# Reading a nanobody interface on a Chloroflexota nuclease

A glutamate sits just past the end of a helix on the target, where the starting nanobody meets it with both a hydrogen bond and a salt bridge. The site continues across that helix, two short strands and the turn between them. The target is a Phage-Barnase-EndoU-ColicinE5/D-RelE like nuclease 2 domain-containing protein from Chloroflexota.

Target sequence: MVLNEGDGPRRFVDERGNEVRLSDERLRHILRRHPEMAFQAHRFAETLAEPDAIAPSRSRPAVRLYYRLYPDLRGRNRYVCIVVKQERGYSFILTAYLDRRIKEE

Starting nanobody: EVQVVESGGGLVQPGGSLRLSCAASGFTISFSRIFVGWYRQAPGNQHERVAIINTGGGTFYPDSVKGRFTISRDNAKNTGYLQMNSLKSEDTAVYYCATIDPGRPVNPEYYWGQGTQVTVSS

Folding the sequences together gives this model.
């Protein structure tokens, strides 16, 4: 029995098996605001499924930040950070960027 | 073709235990790179996830079964397990194993078995 193969936004699972979604509109917004993510979008699935850390947002309790270190990235910003808003039923990606440290605000 | 087969269900008295098995085959990637989840469905209800084990060995449970159910895996045998202890009548359901390829870089894929009945009755 295969669940849900229909049209719609990109779908991921996080480390707890919860569904996380990314709309095309949101992906275009991320790439406009964080052009460094242009070659990192393929890492969303791995970062959500196998993060090195998940940090809460200090200002938004329904928001979690998923971090995974990629040592082969150039420069200082070697963590992929994916910002996820939790909703009933599923969660969705608000933004993503490269960061220097986990839990850096 | 991916195949998932559950076994180990049956009739048990309240307070009893059962161990479910989930045999998986046919993946093109290593079993160690997929998640294993156990779900249950009682008549008239939606599926409820009762356990998940990720690729790093992290395990997660809802409060309704936490402390009573334990998920584990044997990657060498492509098999997941659910140990169910202190069973209650409300645990009566068909239990399904799901194997989840988290979808690198694209959409995750879920593969389910046909289910195994667990009945807790005095």
């Amino acid at each position: 029995m295969v669940l849900n193969e229909g049209d719609g936004p990109r779908r991921f699972v996080d480390e707890r098996g919860n569904e996380v979604r990314l709309s095309d509109e949101r992906l275009r917004h991320i790439l406009r605001r964080h052009p460094e993510m242009a070659f990192q979008a393929h890492r969303f699935a791995e970062t959500l499924a196998e993060p090195d850390a998940i940090a809460p947002s200090r200002s938004r309790p329904a928001v979690r930040l998923y971090y995974r270190l990629y040592p082969d990235l150039r420069g200082r910003n070697r963590y992929v950070c994916i910002v996820v808003k939790q909703e009933r039923g599923y969660s969705f990606i608000l933004t993503a960027y490269l960061d220097r440290r986990i839990k850096e605000e | 073709e991916v195949q998932v087969v559950e076994s180990g269900g049956g009739l048990v008295q309240p307070g009893g235990s059962l161990r479910l098995s989930c045999a998986a085959s046919g993946f093109t990637i290593s079993f160690s790179r997929i998640f294993v989840g156990w779900y249950r469905q009682a008549p008239g209800n939606q599926h409820e996830r009762v356990a998940i084990i990720n690729t790093g060995g992290g395990t997660f449970y809802p409060d309704s079964v936490k402390g009573r159910f334990t998920i584990s895996r044997d990657n060498a045998k492509n098999t997941g397990y659910l140990q169910m202890n202190s069973l209650k009548s409300e645990d009566t359901a068909v239990y399904y194993c799901a194997t989840i390829d988290p979808g690198r870089p694209v959409n995750p894929e879920y593969y389910w078995g046909q289910g195994t009945q667990v009945t807790v009755s005095s």

Every structure and outcome here comes from computational prediction, and none is measured. Numbering runs sequentially along each chain, without an antibody scheme. Substitutions are always in the binder, and each variant is built from and compared with the reference, the best design so far.

## The helix and the neighboring turn

In CDR2, T55 hydrogen-bonds to that glutamate, target E50. What does T55V do?

It is predicted to impair binding, and no reliable pose emerges. Valine has threonine's shape without its hydroxyl, so it probably leaves the carboxylate facing a group that cannot donate a hydrogen bond.

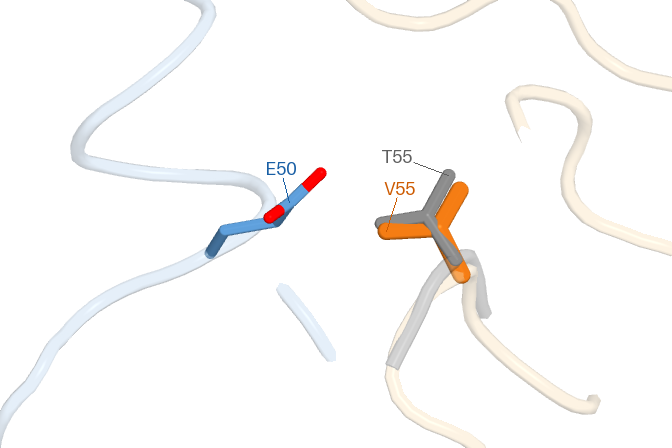
T55V beside target E50, with the old side chain gray, the new one orange and target residues blue. Only one of the repeated predictions is pictured each time, with dashes for its possible hydrogen bonds; the description keeps to bonds found in a majority of the models.

In CDR3, R104 lies against target A45 and E46 and forms a salt bridge with E50, while Y110 grazes target V13 and G17. How does R104L+Y110F fare?

The pair is predicted to impair binding, leaving the pose uncertain. A charge and a hydroxyl disappear together, and either loss could matter.

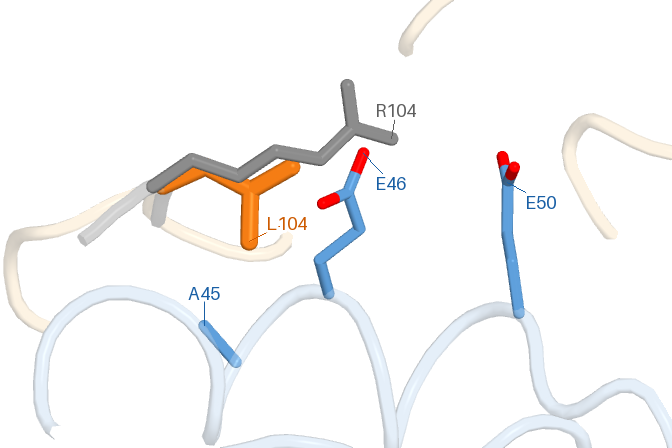
R104L with target A45, E46 and E50.

F35 in CDR1 rests on target E15 and A49. What follows from F35V?

Binding is predicted to be severely impaired. There is no dependable structure, but valine is probably too short to span turn and helix as the ring does.

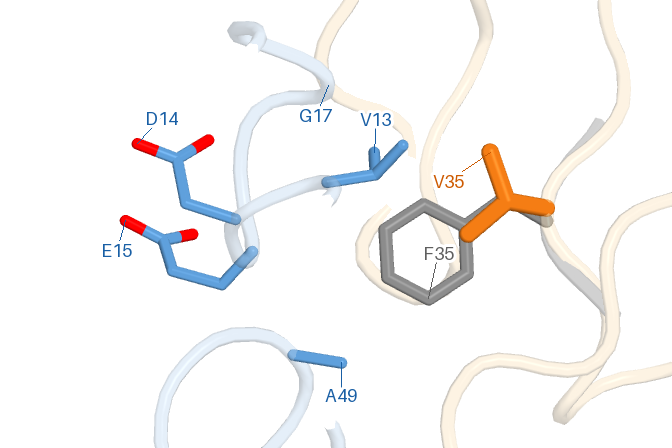
F35V with target V13, D14, E15, G17 and A49.

F60 in CDR2 covers target E15 and R16, and binder R104 reaches the helix and E50. What about F60E+R104N?

This variant is predicted to impair binding greatly and cannot be placed reliably. Trading a ring for an acid while removing a positive charge plausibly suits this acidic site poorly, though neither substitution is isolated.

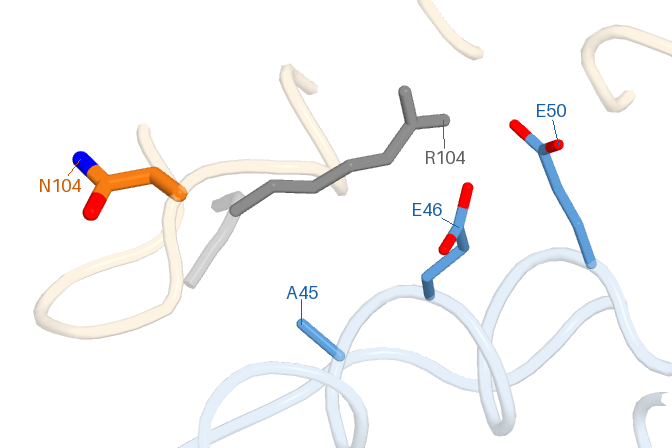
R104N, laid onto the reference pose, with target A45, E46 and E50.

I52 in CDR2 touches target R16. Does I52V make a difference?

It is predicted to impair binding. The pose is unresolved, but losing one carbon may loosen packing against the arginine.

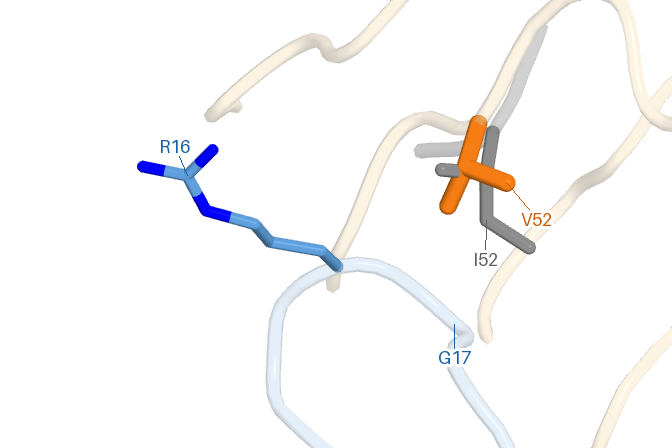
I52V with target R16 and G17.

F60W enlarges the ring lying on target E15 and R16. What is the effect?

Impaired binding is predicted, with no trustworthy pose. The bulkier indole may fit the turn less well. The starting design remains the reference.

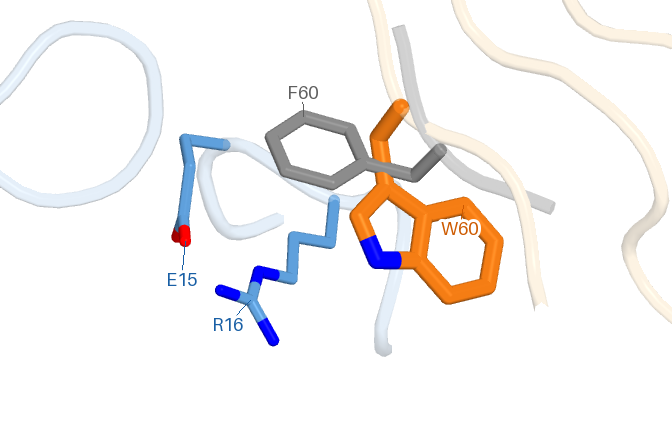
F60W with target E15 and R16.

## CDR3 and the target strand

P105 in CDR3 leans on target H42. What happens with P105M?

The substitution is predicted to improve binding and becomes part of the reference. Methionine keeps the H42 contact and adds target M1, while binder R104 loses its salt bridge to E50. Longer reach, or release from proline's rigidity, may explain the gain.

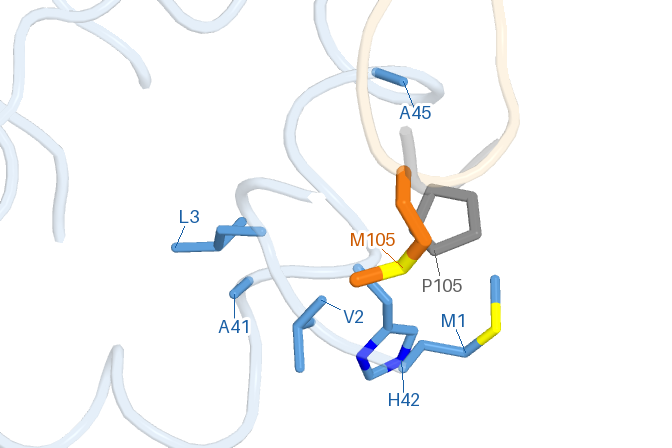
P105M with target M1, V2, L3, A41, H42 and A45.

N107 hydrogen-bonds to the backbone of target R11, and P108 sits on the target strand at R11, F12 and V13. How does N107D+P108W compare?

It is predicted to impair binding sharply, and the placement is doubtful. Aspartate lacks asparagine's hydrogen-bond donor and tryptophan may crowd the strand, but their effects cannot be separated.

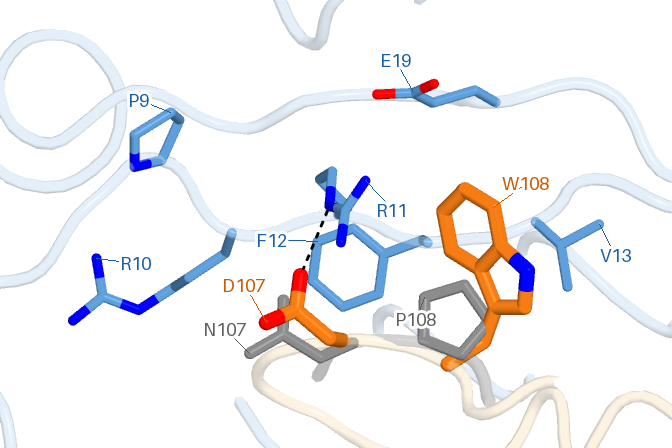
N107D+P108W with target P9 to V13 and E19.

What does P108L do on its own, at the same contact with target R11, F12 and V13?

Leucine is predicted to impair binding, and no convincing pose results. Both residues are nonpolar, which suggests that proline's compact shape or backbone restraint matters.

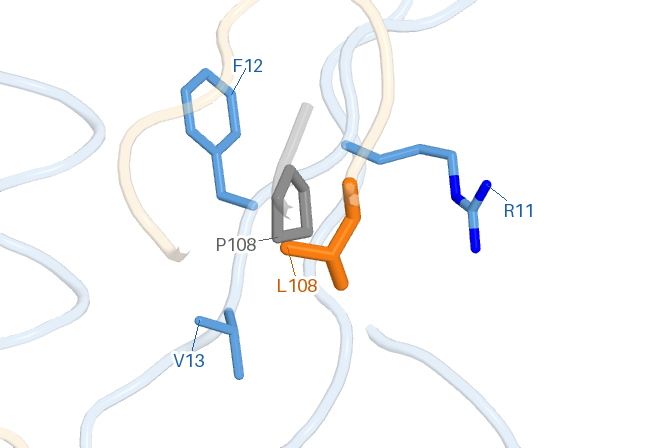
P108L with target R11, F12 and V13.

Y110 only brushes target V13 and G17. What comes of Y110F alone?

Removing the hydroxyl is predicted to impair binding severely. The pose is uncertain, and the tyrosine's slight contacts do not explain so large an effect.

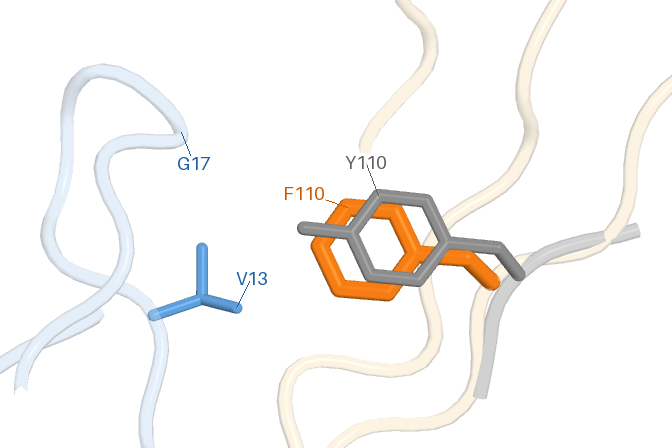
Y110F with target V13 and G17.

## The turn and the patch around target H42

F60 lies on target E15 and R16, and M105 on target M1 and H42. Where does F60Y+M105A stand?

Binding is predicted to be essentially unchanged, so the reference stays. Y60 keeps both contacts, while A105 gives up methionine's packing and makes a backbone hydrogen bond to target R10. Both substitutions may be tolerated, or their effects may cancel.

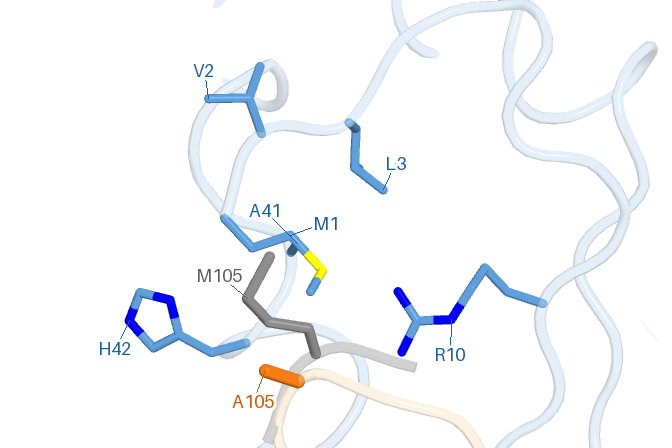
M105A with target M1, R10, H42 and nearby residues.

N54 in CDR2 hydrogen-bonds to the backbone of target E15, on the turn that binder F60 covers. What does N54D+F60S bring?

A large impairment of binding is predicted, without a settled pose. Possible causes are a lost donor, an added negative charge near target E15 and the missing ring.

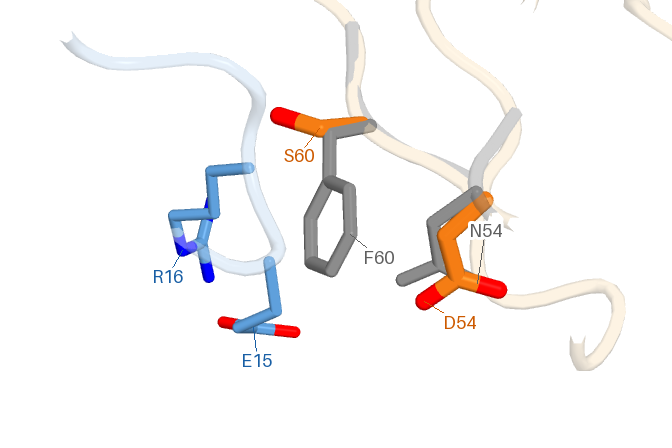
N54D+F60S, laid onto the reference pose, with target E15 and R16.

F35 now contacts target E15, G17 and A49, while M105 meets target M1 and H42. What is the result of F35D+M105R?

Together they are predicted to impair binding heavily, and no reliable complex is modelled. Losing the ring would fit the F35V result, although the arginine may contribute.

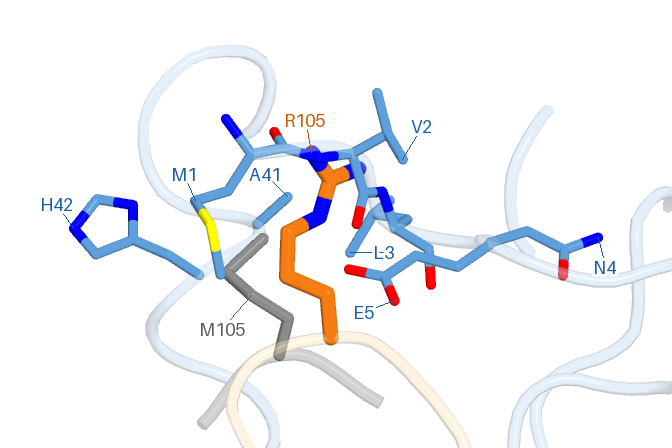
M105R, laid onto the reference pose, with target M1 to E5, A41 and H42.

F60R+M105I alters the contacts with target E15 and R16 and with target M1 and H42, respectively. How does it fare?

Binding is predicted to be strongly impaired, with the pose undetermined. Arginine could be repelled by target R16, and branched isoleucine might not follow methionine's path. Neither explanation is tested alone.

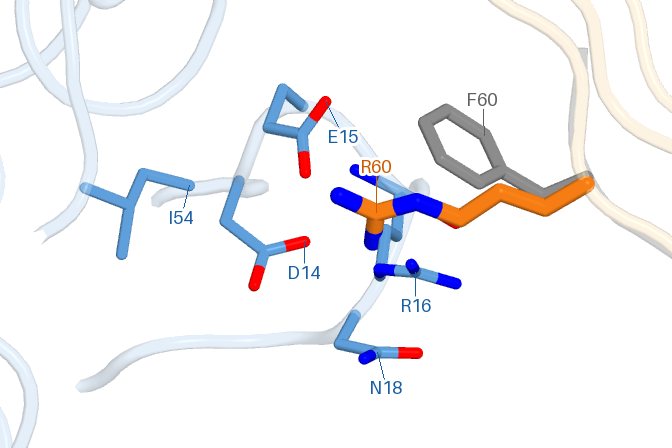
F60R, laid onto the reference pose, with target D14, E15, R16, N18 and I54.

## CDR3 between strand and helix

M105 touches target M1 and H42, and N107 bonds to the backbone of target R11. What does M105A+N107G do?

It is predicted to improve binding and becomes the reference. A105 only skims target P9, G107 skims target P9 and R11, and binder T55 loses its hydrogen bond to E50. These contacts do not explain the gain, though glycine may let the loop adopt a less strained shape.

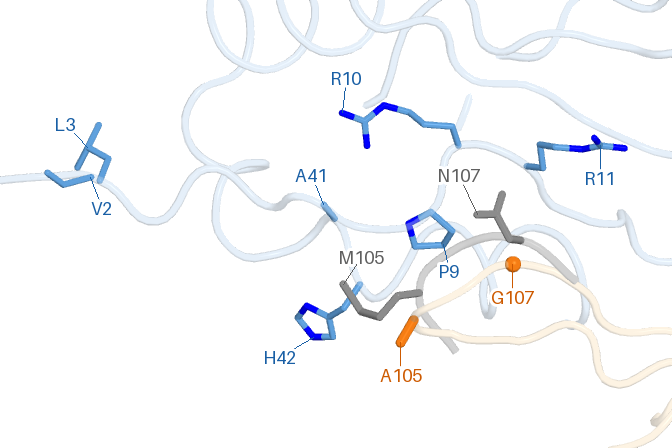
M105A+N107G with target P9, R10, R11, H42 and nearby residues.

In this reference, G103 lightly touches target A45, and R104 makes only glancing contact with target P9, H42 and A45. What follows from G103Y+R104G?

The pair is predicted to improve binding greatly and is carried forward. Y103 lies against target A45 and E46 and hydrogen-bonds to E50, while G104 grazes target P9. Binder T55 regains its bond to E50, and binder P102 adds contact with target V13. Tyrosine seems to assume the arginine's original role, perhaps helped by the adjacent glycine, but the credit belongs to the pair.

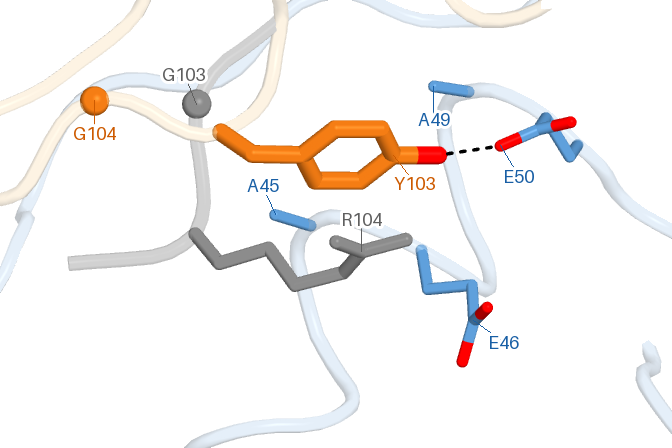
G103Y+R104G with target A45, E46, A49 and E50.

T55 and Y103 both hydrogen-bond to target E50, and the tyrosine also covers target A45 and E46. What about T55R+Y103V?

This combination is predicted to impair binding. R55 forms a salt bridge with E50, but V103 retains only the A45 contact. Binder R33 loses its salt bridge to target E46, and binder F35 and P102 lose contact with target G17 and V13, respectively. The new charge pair apparently cannot offset these losses.

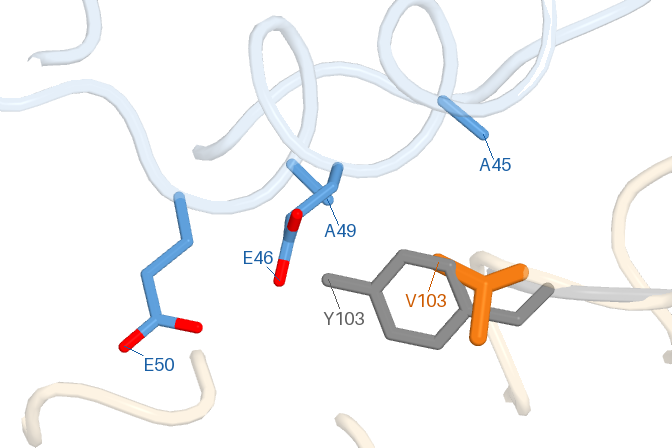
Y103V with target A45, E46, A49 and E50.

P108 still rests on target R11, F12 and V13. How does P108L behave in the remodelled loop?

Once more, it is predicted to impair binding. Leucine contacts the same residues and adds a backbone-to-backbone hydrogen bond with R11. Binder F35 gains contact with target V13, while framework R49 loses its hydrogen bond to target N18. Proline's advantage in both settings suggests that its rigidity helps position the loop.

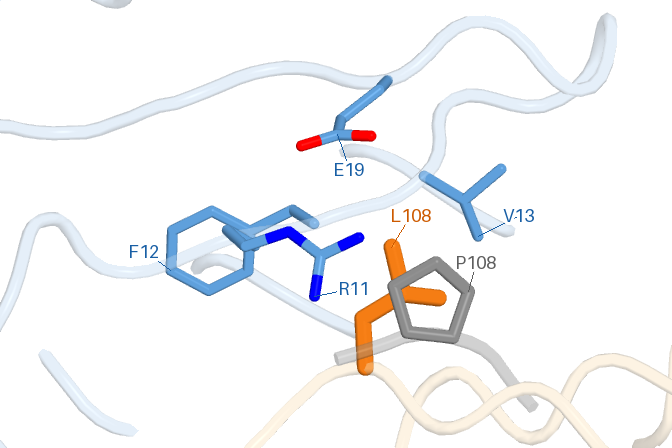
P108L with target R11, F12, V13 and E19.

## The whole interface

The best design carries G103Y+R104G+P105A+N107G. It is predicted to bind far better than the start, and its interface is modelled with confidence.

Final sequence: EVQVVESGGGLVQPGGSLRLSCAASGFTISFSRIFVGWYRQAPGNQHERVAIINTGGGTFYPDSVKGRFTISRDNAKNTGYLQMNSLKSEDTAVYYCATIDPYGAVGPEYYWGQGTQVTVSS

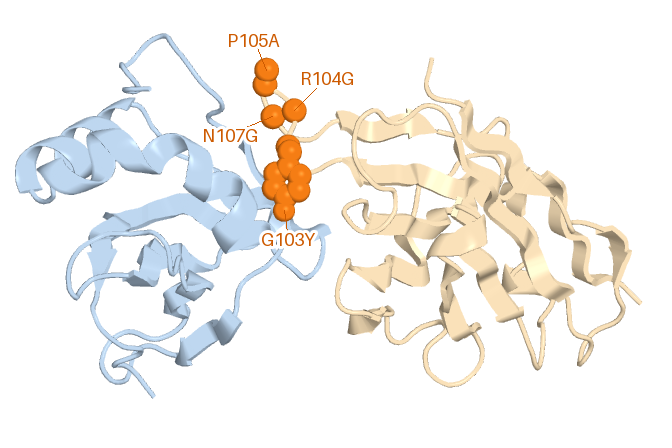
The final complex, with the target pale blue, the binder pale orange and side chains that differ from the start as orange spheres.

At the target's turn, the predictions favor phenylalanine at binder position 35 and a single aromatic ring at 60, either phenylalanine or possibly tyrosine. Binder N54 and R49 supply hydrogen bonds to the turn's backbone. At the acidic end of the helix, the favored design offers hydroxyls from T55 and Y103 to target E50, and a positive charge from R33 to target E46 and E50.

In CDR3, the predictions favor proline at 108 against the strand, with P102 spanning target V13 and A49. Small residues at 104, 105 and 107 accompany Y103, though each is supported only in combination. The predictions also favor keeping binder I52 and Y110, despite their modest contacts. They weigh against shrinking F35, placing tryptophan at 60 and removing the hydroxyl at 55 or 110. Every variant that adds an acid also fares much worse, though always alongside another substitution.